Target, a HigA family addiction module antidote from Dyella: MTAIRLDPQFQLDPTQRLRSPGDVLRDDYMLPAAMTATELARRTGLPLRQVRRVIHGEPIDAECAIRFAAVFRTTALYWMVLQVEFDMARERRRHLPGGLGVR

Starting design, a 68-residue minibinder: MRDELAEVLERFHEELIRVTSREAFPRIARRLLELFDVAAAEGAFENPETRRAKERLRRALEEAARRQ

Predicted starting complex, target first:
């Protein structure tokens, strides 16, 4: 019985890199397609400023999720799950034993 | 995927109740409700488990608003 191997993701380190939907958008979709923020804004119909804000970590809403899904041939659900997972992960990191709400 | 998404929704709801500050709860709860609406529009969720999870979350959001 050789159960000494630990899963590499066994560690739940708060400093472990979390990827916002914007990080995923940039790294997994735009970069591989050589797509600029300007081109994405054109294809989605979103304002360029909004695309740039999302890439820099601003949250997305359902409209962004739908428009990204159309461009990259995913579901809109995919993008919304990424956003909610990111939000929850951040709350988990802020939650401390006996902690009070923070602003 | 259908069962997994309902399980994810329930897990998120439990975490919202347990760990979320008063300031963050309405914002994140609303996003979770948006997620359900998107899933329903895409036909990914058409089962009682997901509908029940959404209803539970909606009631919790209403209760939080009523409490102040």
């Amino acid at each position: 019985m050789t159960a000494i191997r630990l899963d590499p993701q066994f560690q739940l380190d708060p400093t472990q890199r979390l990827r916002s939907p914007g990080d995923v958008l940039r790294d997994d979709y735009m970069l591989p397609a050589a797509m600029t923020a300007t081109e994405l804004a054109r294809r989605t119909g979103l304002p360029l400023r909004q695309v740039r804000r999302v890439i820099h970590g601003e949250p997305i809403d359902a409209e962004c999720a739908i428009r990204f899904a159309a461009v990259f041939r995913t579901t809109a659900l995919y993008w919304m799950v990424l956003q909610v997972e990111f939000d929850m992960a951040r709350e988990r990191r802020r939650h401390l034993p006996g902690g009070l709400g923070v602003r | 995927m259908r069962d997994e998404l309902a399980e994810v929704l329930e897990r998120f709801h439990e975490e919202l109740i347990r760990v979320t500050s008063r300031e963050a709860f309405p914002r994140i709860a609303r996003r979770l409700l948006e997620l359900f609406d998107v899933a329903a529009a895409e036909g990914a969720f058409e089962n009682p488990e997901t509908r029940r999870a959404k209803e539970r979350l909606r009631r919790a959001l209403e209760e939080a608003a009523r409490r102040q």

The site was a mostly helical face of the target, with a hydrophobic strip (A76, L77, M80, V81, V84, M88) bordered by charged residues (E85, D87, E91, R92). Binder helix 1 laid F12 and L16 against the M88 end of that strip, while its R11 and E15 formed salt bridges with target E85 and R92. Binder helix 2 covered the rest with L32, L35, V38 and A39.

Every structure and binding outcome here comes from computation rather than experiment. In each round, swaps were made on the baseline, meaning the best design so far. Residues below are the binder's unless marked as the target's.

## Round 1: E34→Y + F45→I

Scoring E34→Y + F45→I suggested poorer binding, so the starting design remained the baseline. E34 had only grazed target D61, A62 and M80, and the loop residue F45 had no consistent contact. The variant could not be placed reliably on the target. Neither position had contributed much to the interface, so the contacts don't explain the loss.

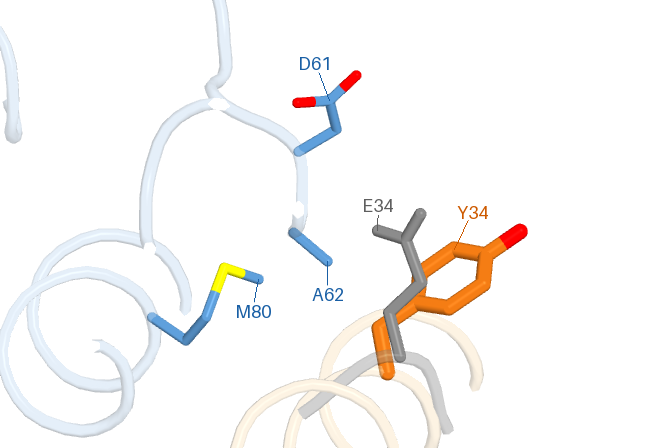
E34→Y near target D61, A62 and M80, with the old side chain in gray, the new one in orange and target residues in blue. These views use one predicted model apiece and draw its polar contacts as dashes; only those that persist from model to model count as bonds in the text.

## Round 2: F12→W + V38→I

With F12→W + V38→I in place, the target was predicted to be engaged far better. On helix 1, W12 kept the phenylalanine's contacts with target V84, E85 and M88 and added V81. On helix 2, I38 kept target A76 and L77 and reached A62 and M80. S21 also gained hydrogen bonds to target E91. Larger hydrophobic side chains plausibly covered the strip more fully, though this round couldn't divide the credit. Both swaps were carried forward.

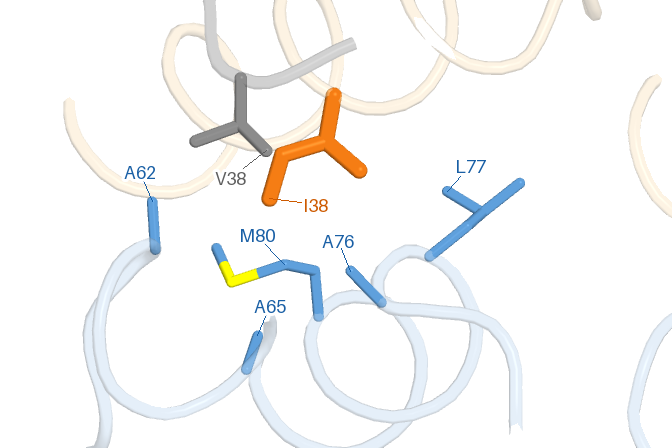
V38→I among target A62, A65, A76, L77 and M80.

## Round 3: V19→Y + R31→T

Carrying V19→Y + R31→T, the binder was predicted to bind better than the baseline. V19, on helix 1, had touched target R92 and made a backbone hydrogen bond to target H95; Y19 lay against both and against target E91. On helix 2, T31 gave up the arginine's hydrogen bond to the target I60 backbone, kept target Q83 and added V84. A broad ring at the rim or a compact residue beside the strip could each have helped. Both swaps joined the baseline.

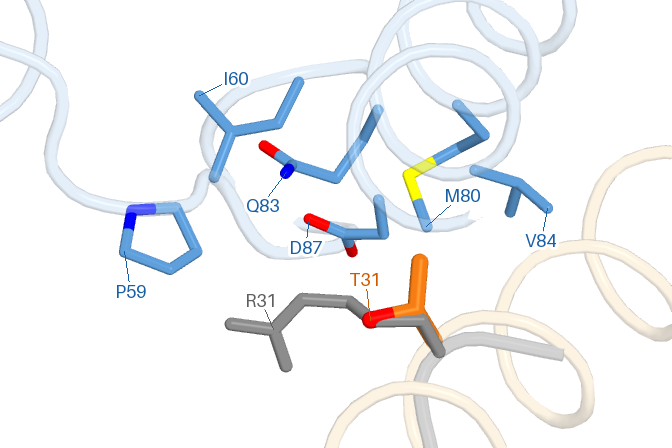
R31→T beside target I60, Q83, V84 and D87.

## Round 4: R27→W + I38→N

Scoring R27→W + I38→N suggested much poorer binding, and the pair was dropped. R27, on helix 2, had formed a salt bridge with target D87, and I38 had sat among target A62, A76, L77 and M80. No dependable binding arrangement emerged for the variant. Burying a polar amide in that nonpolar patch was probably costly, though the tryptophan may have contributed.

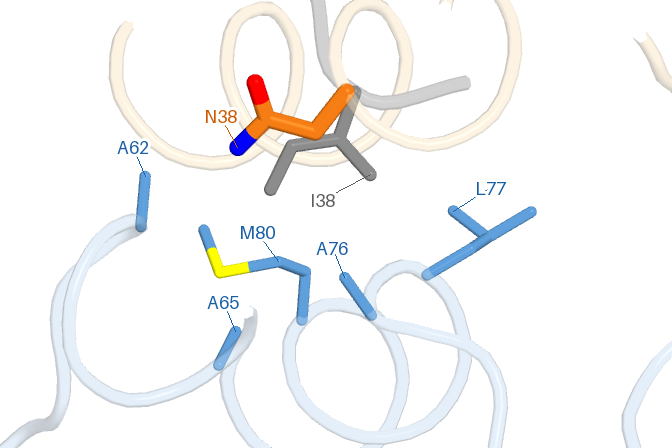
I38→N, with the variant overlaid on the earlier design's pose, among target A62, A76, L77 and M80.

## Round 5: R27→L + A44→S

With R27→L + A44→S in place, modelled engagement was about the same, and the baseline stood. L27 still touched target P59 but lost both the salt bridge to target D87 and the like-charge approach to target R90, effects that may have offset each other. Loop position 44 stayed marginal, brushing target L77 instead of I4.

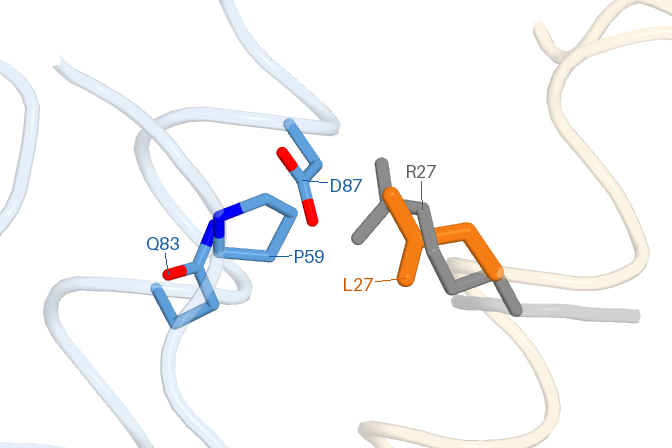
R27→L next to target P59, Q83 and D87.

## Round 6: R18→H + Y19→D

Carrying R18→H + Y19→D, the binder was expected to bind far worse, so neither swap was kept. H18 lost a faint contact with target H95. D19 only skimmed target E91 and H95, where the tyrosine had rested, and the R11 salt bridge to target E85 disappeared. The likeliest cause was trading a broad ring for a short carboxylate near an acidic target residue.

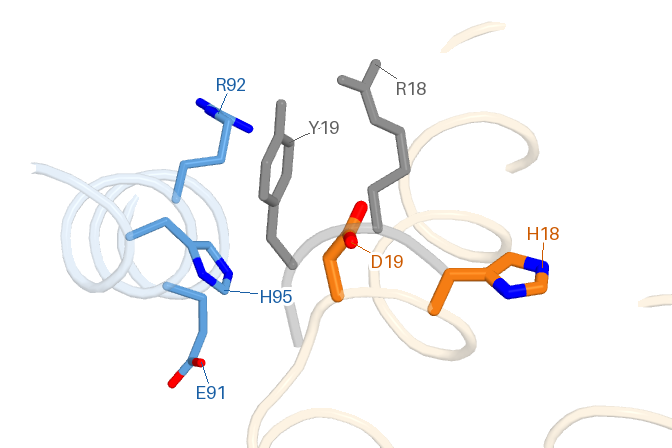
R18→H + Y19→D by target E91, R92 and H95.

## Round 7: D3→E + E34→Q

Scoring D3→E + E34→Q suggested unchanged binding, leaving the baseline in place. D3 had brushed the target's N-terminal loop, whereas E3 approached the like charge of target E85. Q34 preserved the glutamate's contact with target A62 and its hydrogen bond to that residue's backbone, so this interaction apparently didn't require a charge.

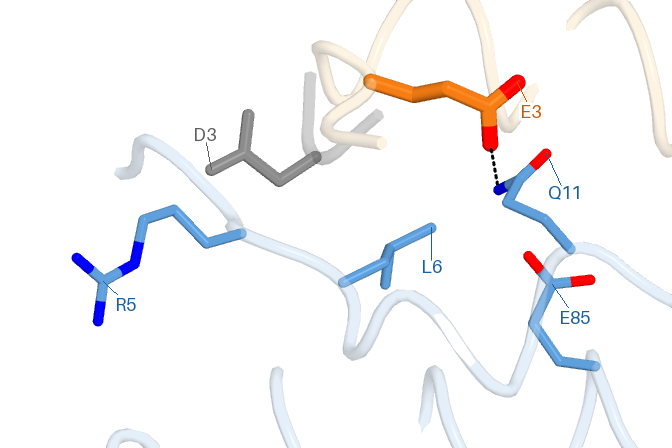
D3→E with target R5, L6, Q11 and E85.

## Round 8: A24→L + E34→D

With A24→L + E34→D in place, predicted engagement was far worse, and the variant was discarded. Position 24, on helix 2, touched target E91 either way. D34 still met target A62 but, being a methylene shorter, lost the backbone hydrogen bond. E15 and L16 also came off target M88. Too little reach at 34, too much bulk at 24, or both could have been responsible.

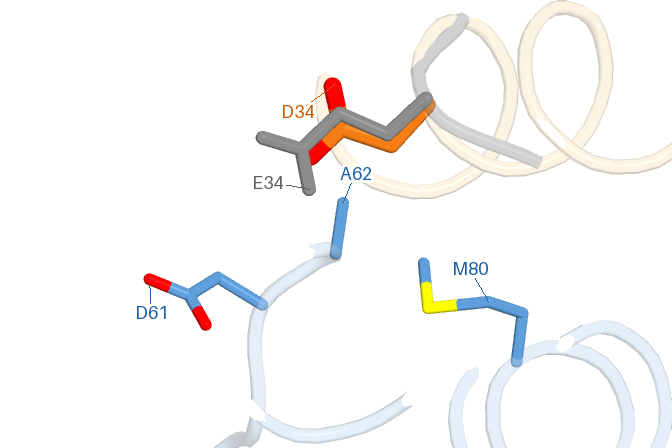
E34→D beside target D61, A62 and M80.

## Round 9: V8→I + Y19→L

Carrying V8→I + Y19→L, the binder was predicted to bind like the baseline, which was retained. Position 8, on helix 1, traded a glancing contact with target E85 for a firmer one with target L6. L19 kept only target E91, and S21 lost its hydrogen bonds to that residue. An aromatic ring at 19 therefore looked optional, unless I8 compensated.

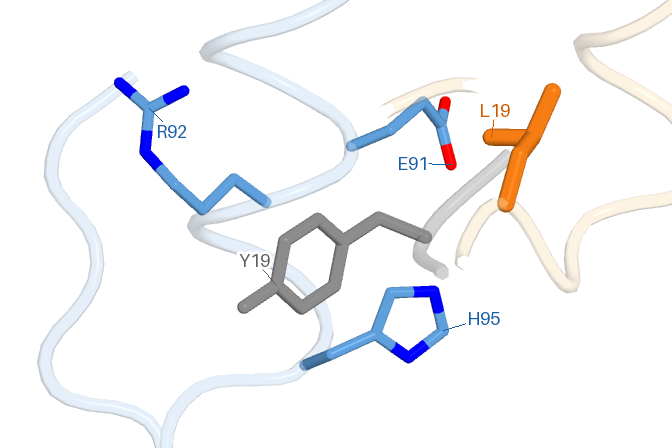
Y19→L near target E91, R92 and H95.

## Round 10: R2→M + I28→H

Scoring R2→M + I28→H suggested no real change in binding, and neither swap was adopted. Position 2 went from no regular contact to grazing target Q11. On helix 2, H28 kept the isoleucine's contact with target D87 and added E91, while T31 lost target V84. This polar edge of the site seemed able to accommodate a histidine.

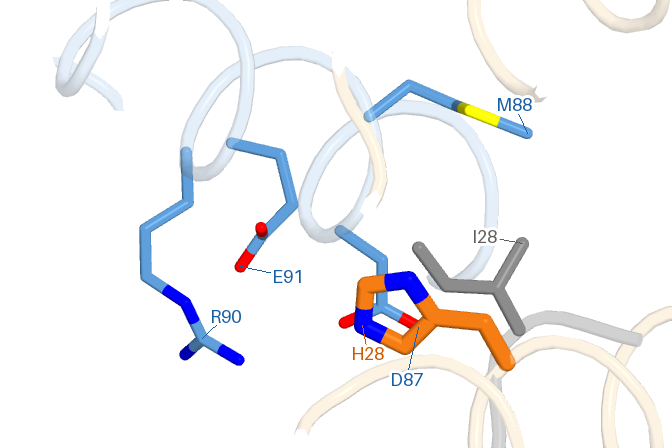
I28→H alongside target D87, M88, R90 and E91.

## Round 11: V8→T + W12→F

With V8→T + W12→F in place, the target was engaged about equally well in the model, so the baseline stayed. T8 remained peripheral. F12 lost target V81 but held V84, E85 and M88, while L5 picked up target L77 and I28 reached target M88. This hinted that I38 had mattered more than W12 in round 2, although the accompanying swap left room for doubt.

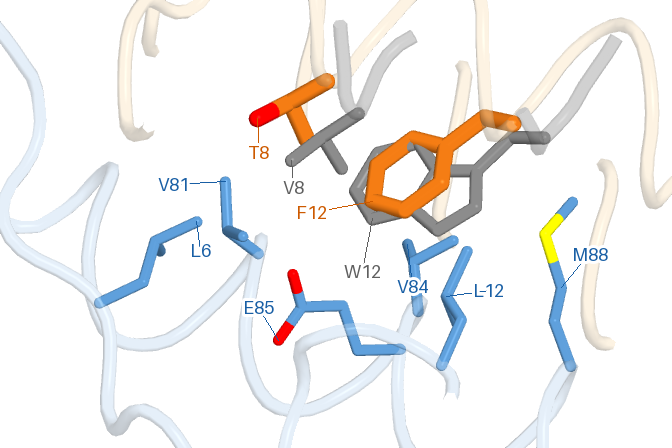
V8→T + W12→F facing target V81, V84, E85 and M88.

## Round 12: E15→Y + E46→S

Carrying E15→Y + E46→S, the binder matched the baseline in predicted binding and did not replace it. E15 had formed salt bridges with target R17 and R92 and touched M88. Y15 instead leaned on target M88 and R92, so ring contact may have made up for the missing charge pairs. In the loop, S46 lost only a faint contact with target M1.

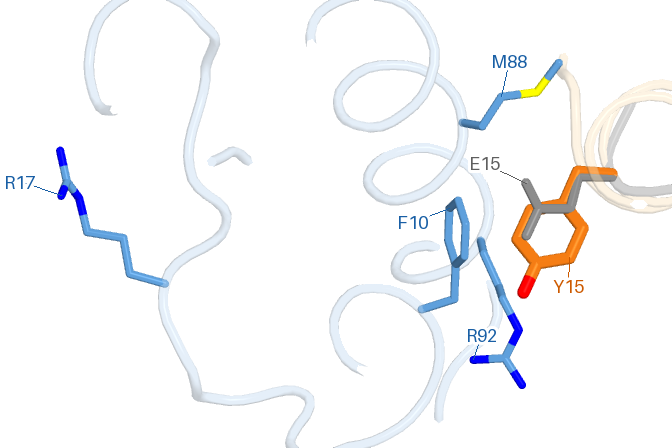
E15→Y near target F10, R17, M88 and R92.

## Round 13: W12→F + S21→H

Scoring W12→F + S21→H suggested much poorer binding, and both swaps were rejected. The loop residue S21 had hydrogen-bonded to target E91 and R94, but H21 made no lasting contact. The binder shifted, and F12 held only target V84 and E85. Since F12 was tolerated in round 11, the histidine was the main suspect. Round 9 had shed the bonds to target E91 harmlessly, which pointed to bulk or the lost bond to target R94.

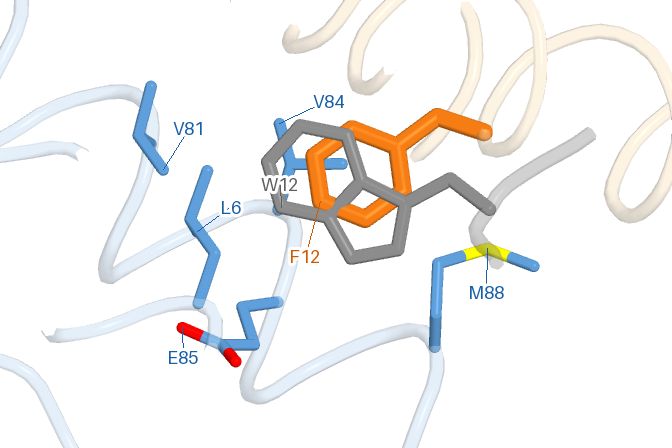
W12→F with target V81, V84, E85 and M88.

## Round 14: R11→H + I38→W

With R11→H + I38→W in place, computed engagement fell sharply, and the baseline held. H11 touched target L12 instead of pairing with target E85. W38 left the isoleucine's patch for target I66, and E42 lost its hydrogen bonds to the backbone of target A76 and L77. The indole was probably too large for that space, though its effect wasn't isolated.

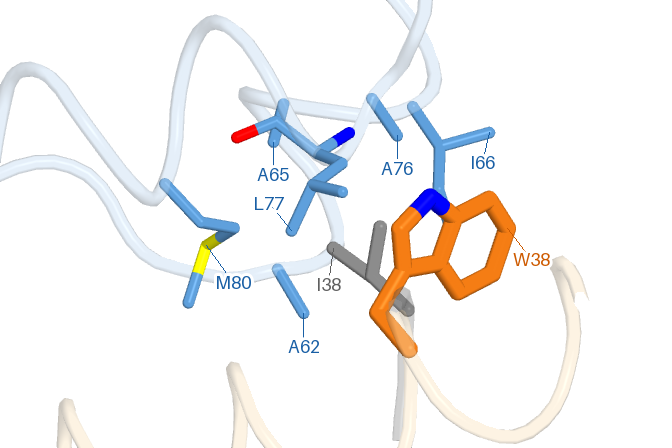
I38→W among target A62, I66, A76, L77 and M80.

## Round 15: D3→M + E46→R

Carrying D3→M + E46→R, the binder was expected to bind much as before, and the swaps were set aside. Where D3 had made only light contact, M3 rested on target L6 and formed a backbone hydrogen bond with target I4. M1 and L5 added similar bonds, while R46 lost a weak contact with target M1. Ordering flexible chain ends may cost about as much as such bonds return.

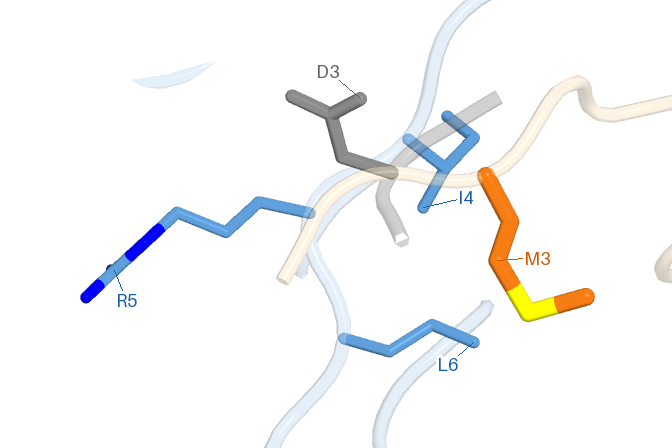
D3→M beside target I4, R5 and L6.

## Round 16: L16→V + I28→T

Scoring L16→V + I28→T suggested far weaker binding, so the pair was dropped. V16 still touched target M88, but T28 hardly reached target D87. The binder moved, separating R11 from target E85, W12 from target V81 and Y19 from target E91. Shrinking a side chain on each helix may have removed the support that positioned them.

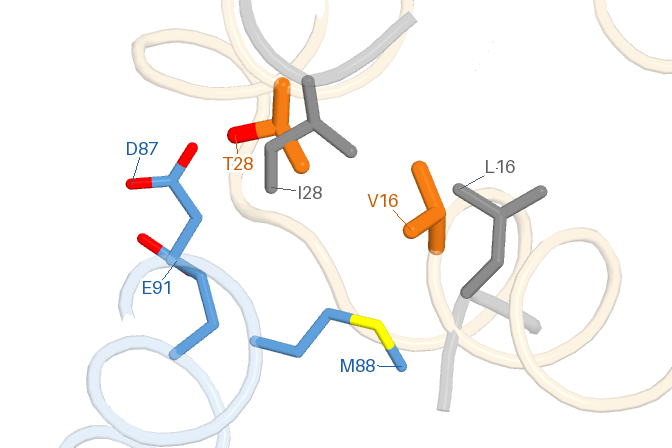
L16→V + I28→T opposite target D87, M88 and E91.

## Round 17: E15→D + E42→L

With E15→D + E42→L in place, predicted engagement was level with the baseline, which stayed. D15 kept target M88 and the salt bridge to target R92 but lost target R17. On helix 2, L42 exchanged hydrogen bonds to the backbone of target A76 and L77 for nonpolar contact with the latter, apparently an even trade.

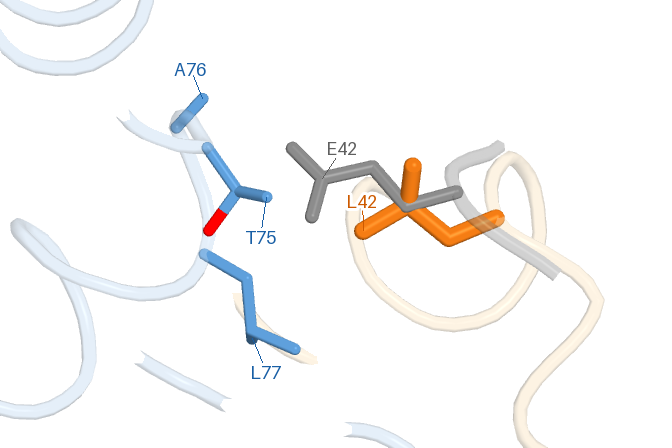
E42→L next to target T75, A76 and L77.

## Round 18: R11→K + W12→V

Carrying R11→K + W12→V, the binder was modelled as binding like the baseline, and neither swap was taken up. K11 lost the salt bridge to target E85 and sat near the like charge of target R92. V12 retained only target V84 and M88. E15 and L16 left target M88, but L5 gained target L77 and L35 gained target V84, perhaps compensating for the smaller side chain.

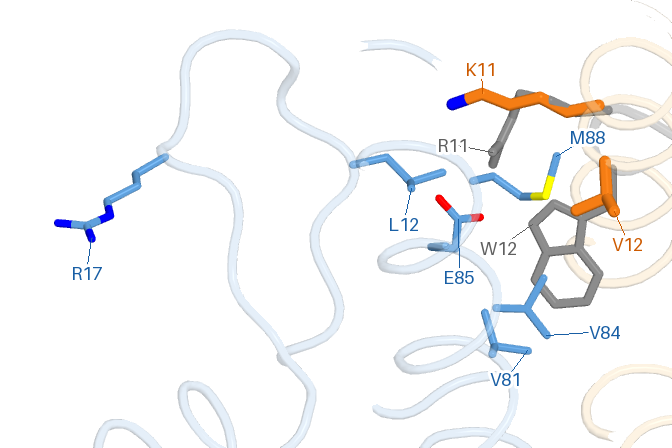
R11→K + W12→V near target R17, V81, V84, E85 and M88.

## The best design and what the target wants

The best design came from round 3 and carried F12→W + V19→Y + R31→T + V38→I. It was predicted to bind far better than the start, with a confidently modelled interface.

Final sequence: MRDELAEVLERWHEELIRYTSREAFPRIARTLLELFDIAAAEGAFENPETRRAKERLRRALEEAARRQ

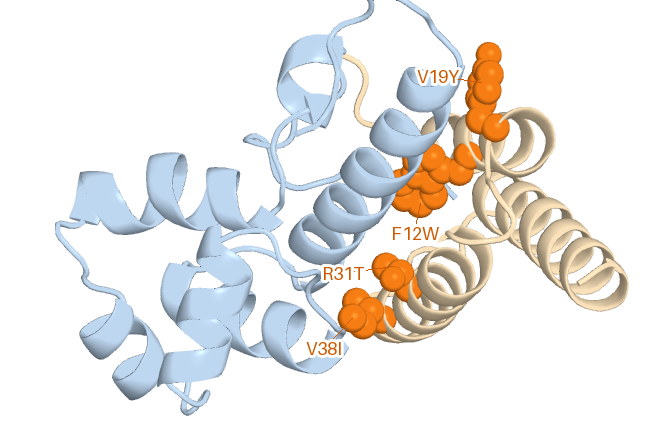
The final complex, with the target in pale blue, the binder in pale orange and side chains that differ from the start as orange spheres.

The predictions favored hydrophobic cover of the target strip from A76 to M88, supplied by binder positions 12, 16, 32, 35, 38 and 39. Position 38 looked selective for a medium-sized aliphatic residue such as isoleucine, whereas 12 accepted tryptophan, phenylalanine or valine.

Around the rim, they favored tyrosine or leucine at 19, serine at 21 facing target E91 and R94, and glutamate or glutamine at 34 to reach the target A62 backbone. Threonine suited 31, though it was never tested alone. Individual salt bridges from 11, 15 and 27 and the hydrogen bonds from 42 appeared replaceable, and extra N-terminal contacts brought no predicted gain.

Because swaps came in pairs, the things to avoid are inferences. The predictions disfavored designs with a polar or very bulky residue at 38, an acid at 19, histidine at 21, a larger 24 combined with a shorter 34, or smaller side chains at both 16 and 28.